Interviewer: The target is an ANTAR domain-containing protein from Cellulomonas, possibly just one domain of it, and the binder is a 74-residue minibinder.

Target sequence: MGIRGVETWGPTGVAPAMRVLRRDVQRDIGRNAEICATAVVRGEHRWLAGVPDLDPGDHVAAWSSRSGQPSGFQTAVWRRSGDVLVCVSARASALVDWAAAREDLEASAAIVTAMVADQQALVDMSQTVEDLTVALRNRSVIDQAIGVVMAQNRCGSREAFGILRAASQHRNEKLRDVAAGIVQRMSGAPVDPGGFCARPAARPEVSGRP

Starting design: MLEEFEKIGKEFEEIPAKLAEIRKRIAKNIKENGSMKELKEIAKSHEETVEKFNKANQKFKDALEEYEEIYGNR

Structure prediction before any mutation:
Amino acid sequence: MGIRGVETWGPTGVAPAMRVLRRDVQRDIGRNAEICATAVVRGEHRWLAGVPDLDPGDHVAAWSSRSGQPSGFQTAVWRRSGDVLVCVSARASALVDWAAAREDLEASAAIVTAMVADQQALVDMSQTVEDLTVALRNRSVIDQAIGVVMAQNRCGSREAFGILRAASQHRNEKLRDVAAGIVQRMSGAPVDPGGFCARPAARPEVSGRP
Amino acid sequence: MLEEFEKIGKEFEEIPAKLAEIRKRIAKNIKENGSMKELKEIAKSHEETVEKFNKANQKFKDALEEYEEIYGNR
Repeated sequence: MGIRGVETWGPTGVAPAMRVLRRDVQRDIGRNAEICATAVVRGEHRWLAGVPDLDPGDHVAAWSSRSGQPSGFQTAVWRRSGDVLVCVSARASALVDWAAAREDLEASAAIVTAMVADQQALVDMSQTVEDLTVALRNRSVIDQAIGVVMAQNRCGSREAFGILRAASQHRNEKLRDVAAGIVQRMSGAPVDPGGFCARPAARPEVSGRP
Repeated sequence: MLEEFEKIGKEFEEIPAKLAEIRKRIAKNIKENGSMKELKEIAKSHEETVEKFNKANQKFKDALEEYEEIYGNR
């Protein structure tokens, strides 16, 4: 029945950190406490630790009025890092002066926020590495094509890029596809027997073949 | 601009290793009954590393927009 409750983030896991917090808070206030952690990540609410009483969004709304209160049955602290907002809340069965636990609660919000932001950063890094890999591959093909056009037309790289861009626009083709075609044609092109250089660079003339 | 992509790529090779090291420090402190006070310093180091990532990611997005303006399908 606890399938909704606790979500572990990566190898460090938020739940073990919350057990340390619970120990420290209980020492601070001299009585048992229940600890919960929730997050909002890019508008999505998530339970991180504890037993949810409500949907995460309802929990955040219900607990937000308790933030910073010096005494009561419960308190909450909030921490933001980029797109990650974390709420760490504590509840006791009696009125508590939460000032005694405030430093530990704030520290826990910081470490939980760091854990959630780490997991989000790993996801973003995977996407960024993929995008960068594609961009670098496309750059390499375009740079090779620029070299070919420079050699064929005896022009500078800016002019060669202009030629590629004009061909892309004229053919309604992506620049990388035009460039790939030029590089492919050069690498596999036969010697042009009567040729004009409108095509990819020809191989050096093969003089010896009967 | 194209040198900027290569510079960003080197930063992204380093960041996952730094985050993995910080995760190991967190796990060790929790396993050894570390306190929230001890974990606070590790969290600060983690925030600094994530901030470096966010800056590099923003540079990449800016560079990719410029790249697509120059090399894009228009």

How does the binder sit?

Designer: Its two helices lie along a mostly helical surface. Near the turn between them, binder I30 and M36 meet a largely nonpolar patch around target V20 and I111. In the middle, binder R23 and E47 form salt bridges with target D118 and R79. Farther along, binder F53 and F60 rest against target M125 and L132. All structures and binding effects here are computed predictions, not measurements.

Interviewer: Each trial is compared with the parent sequence, the best design so far. What does P16->A/K40->L/Y67->I do?

Designer: P16, in the first helix, touches target M125. In the second, K40 grazes target A107, while Y67 lies against target R139 and hydrogen-bonds to its backbone. Predicted affinity is higher, and this becomes the parent sequence. A16 still touches target M125, L40 settles against target A107, and I67 has no steady partner. Removing a helical proline or adding nonpolar contact could help, but neither is tested alone.

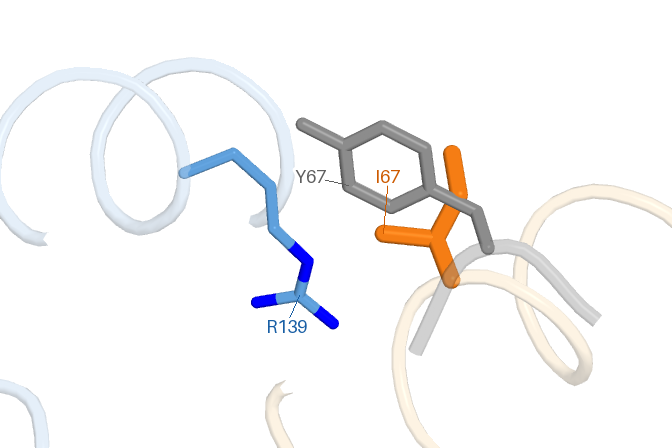
Y67->I near target R139, with the old binder laid onto the new pose, the old side chain gray, the new one orange and target residues blue. In every panel, a dashed line is a polar contact in that particular model; the text follows the consensus of the predictions, so the two can differ.

Interviewer: What about M36->V?

Designer: M36, at the start of the second helix, contacts target L21, D24, A107, S108 and I111. The predicted effect is neutral, so methionine stays. Valine keeps the backbone hydrogen bond to target D24 and gains target D104, but loses S108 and I111. A smaller nonpolar side chain apparently suffices.

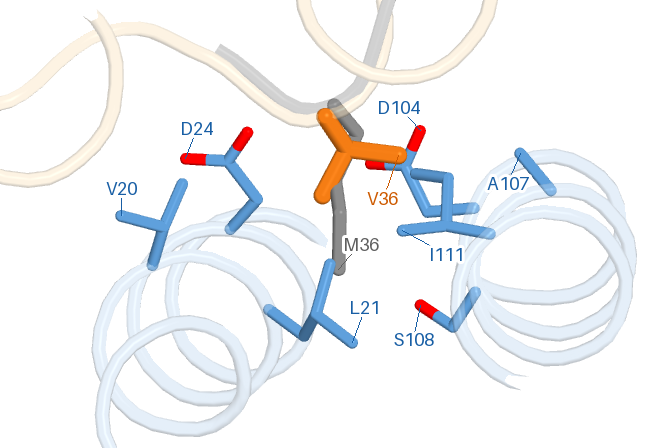
M36->V amid target V20, L21, D24, D104, A107, S108 and I111.

Interviewer: And K61->L/L64->R?

Designer: Both are in the second helix, where K61 brushes target T128 and L64 rests on target D131 and L132. The variant is far inferior by the score, with no reliably predicted binding arrangement. Putting a charge against target L132 may be costly, though K61->L could also be responsible.

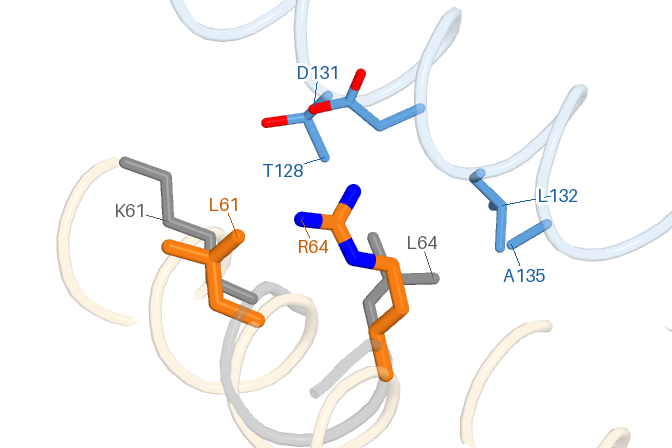
K61->L/L64->R, laid onto the parent's pose, beside target T128, D131, L132 and A135.

Interviewer: How does R23->K/N73->L/R74->Y fare?

Designer: R23, in the first helix, pairs with target D118 and touches target T12 and L122. The tail residues N73 and R74 have no lasting contacts. Predicted affinity is much lower, and the binder's placement becomes uncertain. Lysine keeps the charge but may not reproduce arginine's reach and hydrogen bonding. The tail replacements cannot be ruled out.

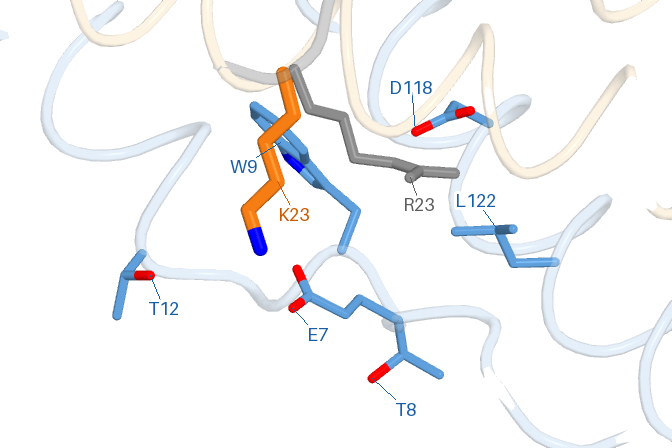
R23->K near target W9, T12, D118 and L122.

Interviewer: What happens with M36->G?

Designer: The parent still has methionine between target L21 and I111, with its backbone bonded to target D24. The predicted effect is negative. Glycine only skims those residues and loses the hydrogen bond. Since valine is tolerated, the site probably needs some nonpolar bulk, and glycine may also loosen the helix.

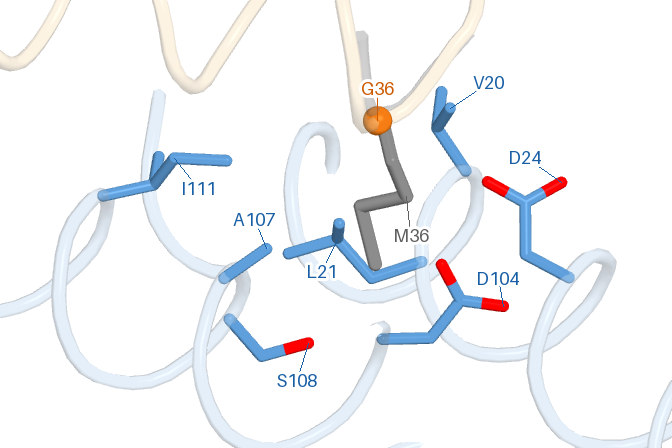
M36->G with target L21, D24, A107 and I111 around it.

Interviewer: What follows from A16->H/R23->Y/E47->N?

Designer: A16 touches target M125, while R23 and E47 form the salt bridges to target D118 and R79. By the score, this is greatly inferior, and no dependable pose emerges. Removing both charged partners is a plausible cause, although the bulkier residue at 16 may contribute.

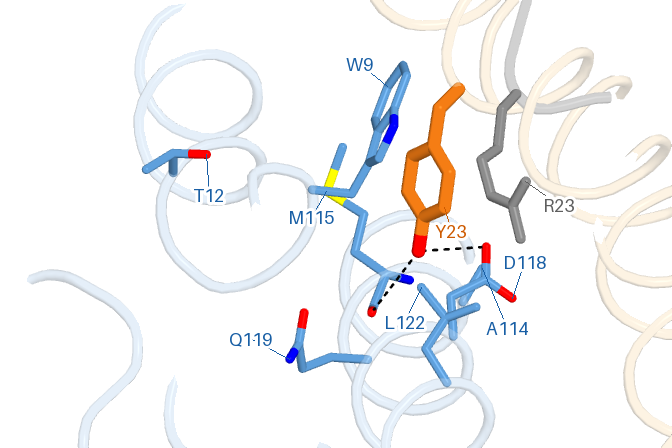
R23->Y near target W9, M115, D118 and L122.

Interviewer: And M36->L/S45->T?

Designer: M36 occupies the patch around target L21 and I111, while S45, in the second helix, has no steady target contact. This pair is superior by the score and is carried forward. L36 keeps the backbone bond to target D24 and, unlike valine, reaches both target D104 and I111. T45 stays off the interface. Leucine's fit is the likelier explanation, but it is not isolated.

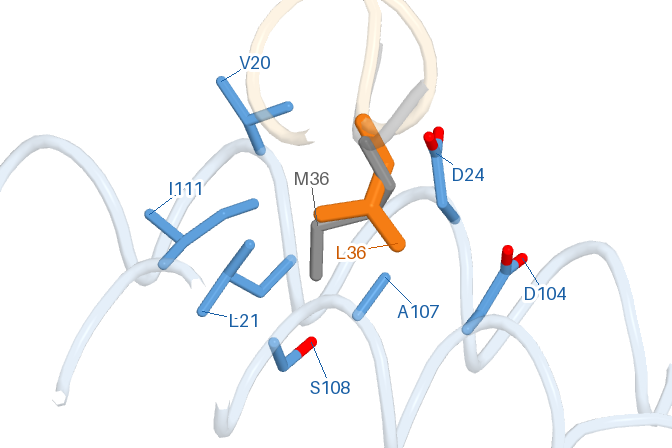
M36->L amid target L21, D24, D104, A107 and I111.

Interviewer: What does L19->A/K61->E/E69->L bring?

Designer: L19, in the first helix, lightly touches target D118. K61 and E69 graze target T128 and R165, respectively. The predicted effect is strongly negative. A19 remains marginal, L69 has no steady partner, and E61 sits close to target D131. The binder shifts, and its L64 leaves target L132. Repulsion between the acids may contribute, as may weaker packing within the binder around position 19.

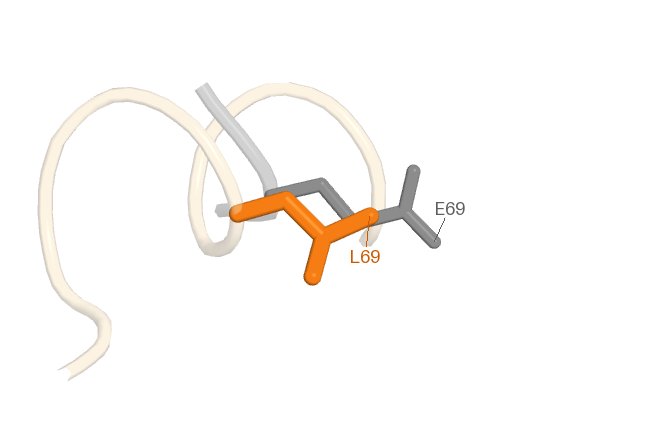
E69->L, with no target residue close enough to be drawn.

Interviewer: How about L40->E/N57->L?

Designer: L40 rests on target A107, and N57, in the second helix, hydrogen-bonds to target T128. Predicted affinity is lower. The pose moves, with E40 still against target A107 and L57 touching target D124, M125 and T128. That wider contact may not repay the lost hydrogen bond, or glutamate may suit the nonpolar patch poorly.

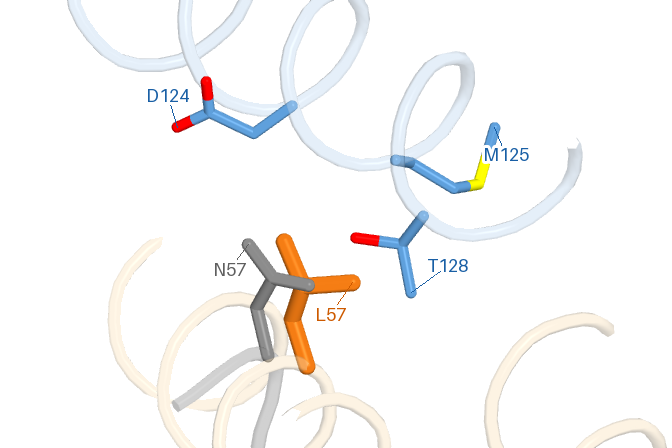
N57->L beside target D124, M125 and T128.

Interviewer: What comes of F5->W/L64->I?

Designer: F5, in the first helix, and L64 both touch target L132, and L64 also meets target D131. Predicted affinity is essentially unchanged, so the parent sequence stays. W5 and I64 keep those partners, although binder F60 loses target L132. This patch seems to accept different nonpolar shapes.

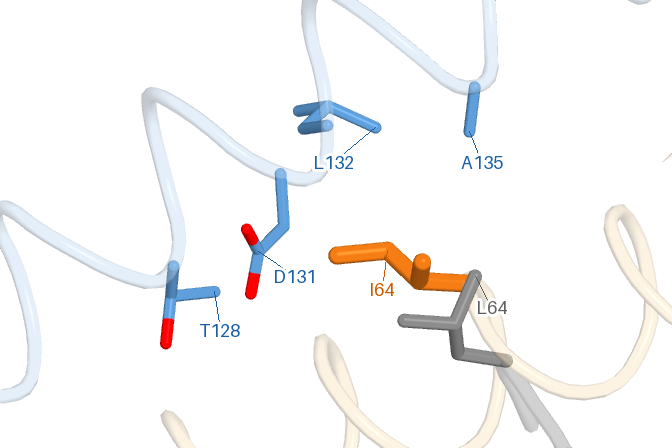
L64->I near target T128, D131, L132 and A135.

Interviewer: And L40->R/E47->H/V50->E?

Designer: All lie in the second helix. L40 touches target A107, E47 bonds with target R79 and S81, and V50 sits against target A117 and D118. The result is far inferior by the score. R40 gains a salt bridge to target E103, but H47 loses the one to target R79, and E50 makes only glancing contacts. Losing that pairing and placing an acid near target D118 could outweigh the gain.

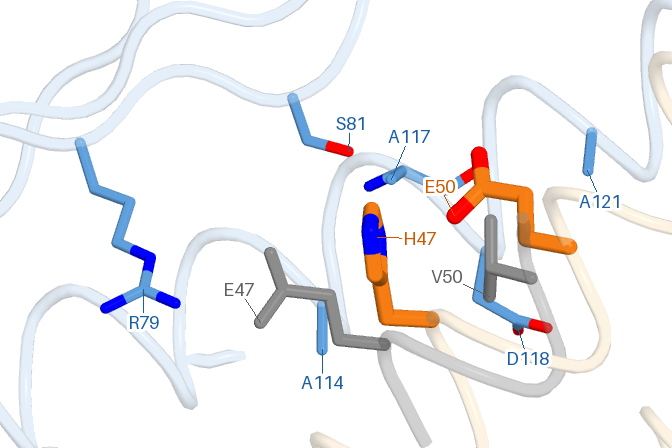
E47->H/V50->E near target R79, S81, A117, D118 and A121.

Interviewer: What about R23->E/I26->V/A43->N?

Designer: In this parent, R23 pairs with target D118 and touches target W9. Nearby I26 brushes target W9 and M115, and A43, in the second helix, meets target I111. Predicted affinity is far lower, with no trustworthy pose. Glutamate would probably repel target D118. Every replacement of R23 fares badly, suggesting that arginine matters, though each comes with other changes.

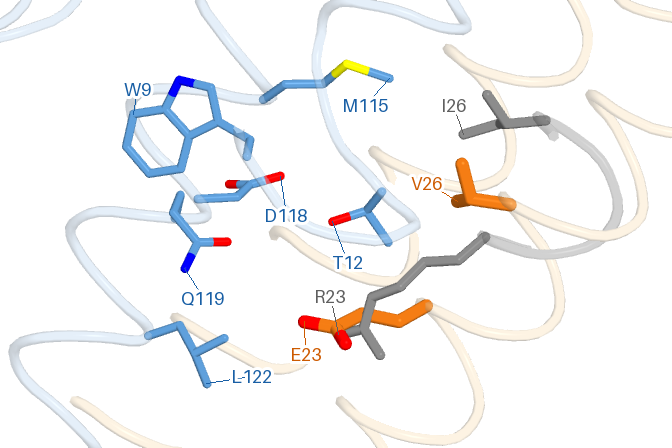
R23->E/I26->V near target W9, M115, D118 and L122.

Interviewer: What does L39->M do?

Designer: L39, early in the second helix, lies against target V20 and I111. The predicted effect is large and negative. Methionine keeps both partners, while distant binder F12 loses target M125. The contacts do not explain so large a drop.

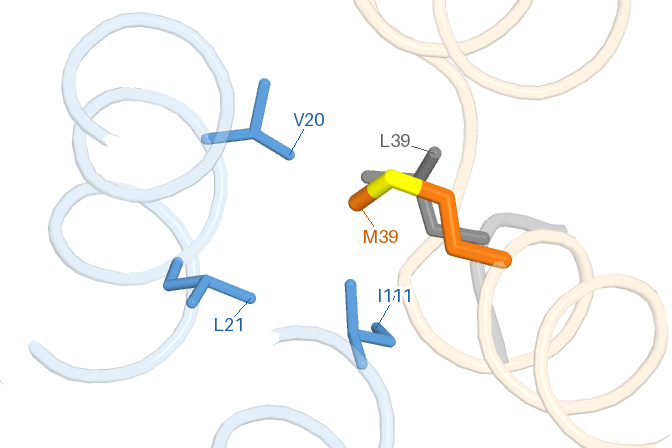
L39->M beside target V20, L21 and I111.

Interviewer: And H46->L?

Designer: H46, in the second helix, touches target A114 and D118 and hydrogen-bonds to the latter. The predicted effect is positive, and the replacement joins the parent sequence. Leucine keeps both neighbors without the hydrogen bond. Binder L40 now reaches target I111, while L39 leaves target V20. Nonpolar packing may be worth more here than the bond, especially as binder R23 already pairs with target D118.

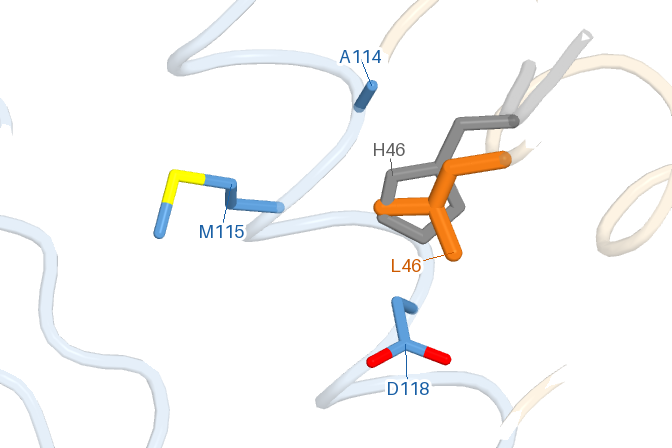
H46->L beside target A114, M115 and D118.

Interviewer: How does R25->M/F60->Y/I67->Y turn out?

Designer: R25, in the first helix, and I67 lack steady target contacts, while F60 rests on target T128 and L132. The variant is about level by the score and is not kept. M25 makes no lasting contact, Y60 adds target M125, and Y67 meets target A135 and R139. The extra contacts bring no net predicted gain, suggesting that tyrosine at 67 is optional.

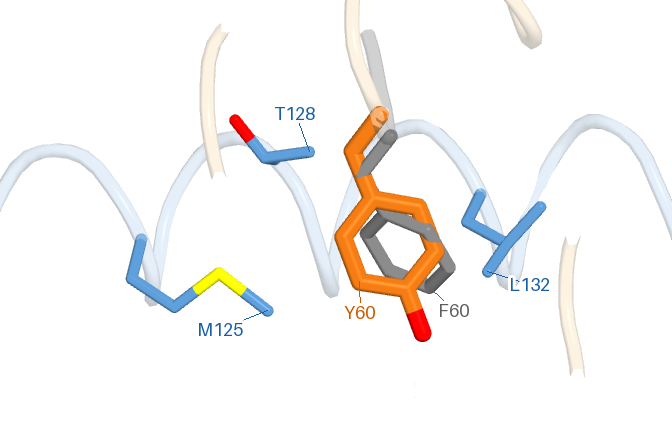
F60->Y near target M125, T128 and L132.

Interviewer: Which design is best overall?

Designer: The one carrying P16->A/M36->L/K40->L/S45->T/H46->L/Y67->I. It is far superior to the start by the score, and its interface is predicted with confidence.

Final design: MLEEFEKIGKEFEEIAAKLAEIRKRIAKNIKENGSLKELLEIAKTLEETVEKFNKANQKFKDALEEIEEIYGNR

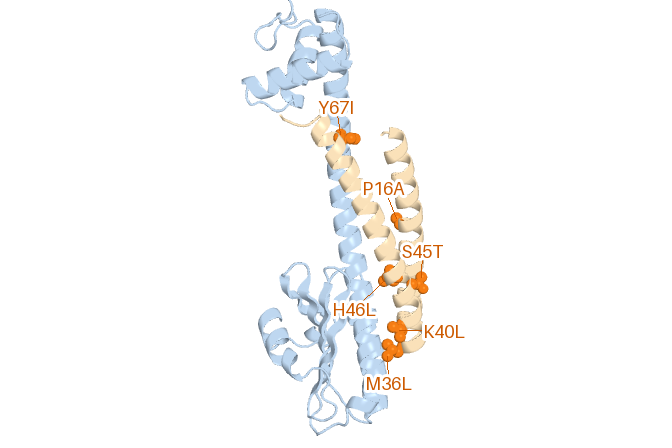
The whole final complex, with the target pale blue, the binder pale orange and side chains that differ from the start as orange spheres.

Interviewer: What does this target want from a binder?

Designer: The predictions favor leucines at binder positions 36, 39 and 40, covering the patch around target L21, A107 and I111, and another at 46 against target A114. Along the same helix they favor nonpolar V50, aromatic residues at 53 and 60, and leucine or isoleucine at 64, which with F5 cover the stretch from target A117 to L132.

They also favor keeping binder R23 for target D118, E47 for target R79 and S81, and N57 for target T128, though that evidence comes from combined replacements. They disfavor glycine at 36 and methionine at 39 and, less certainly, charges at 40, 50 or 64 and an acid at 61 beside target D131. Extra contacts alone do not guarantee higher predicted affinity.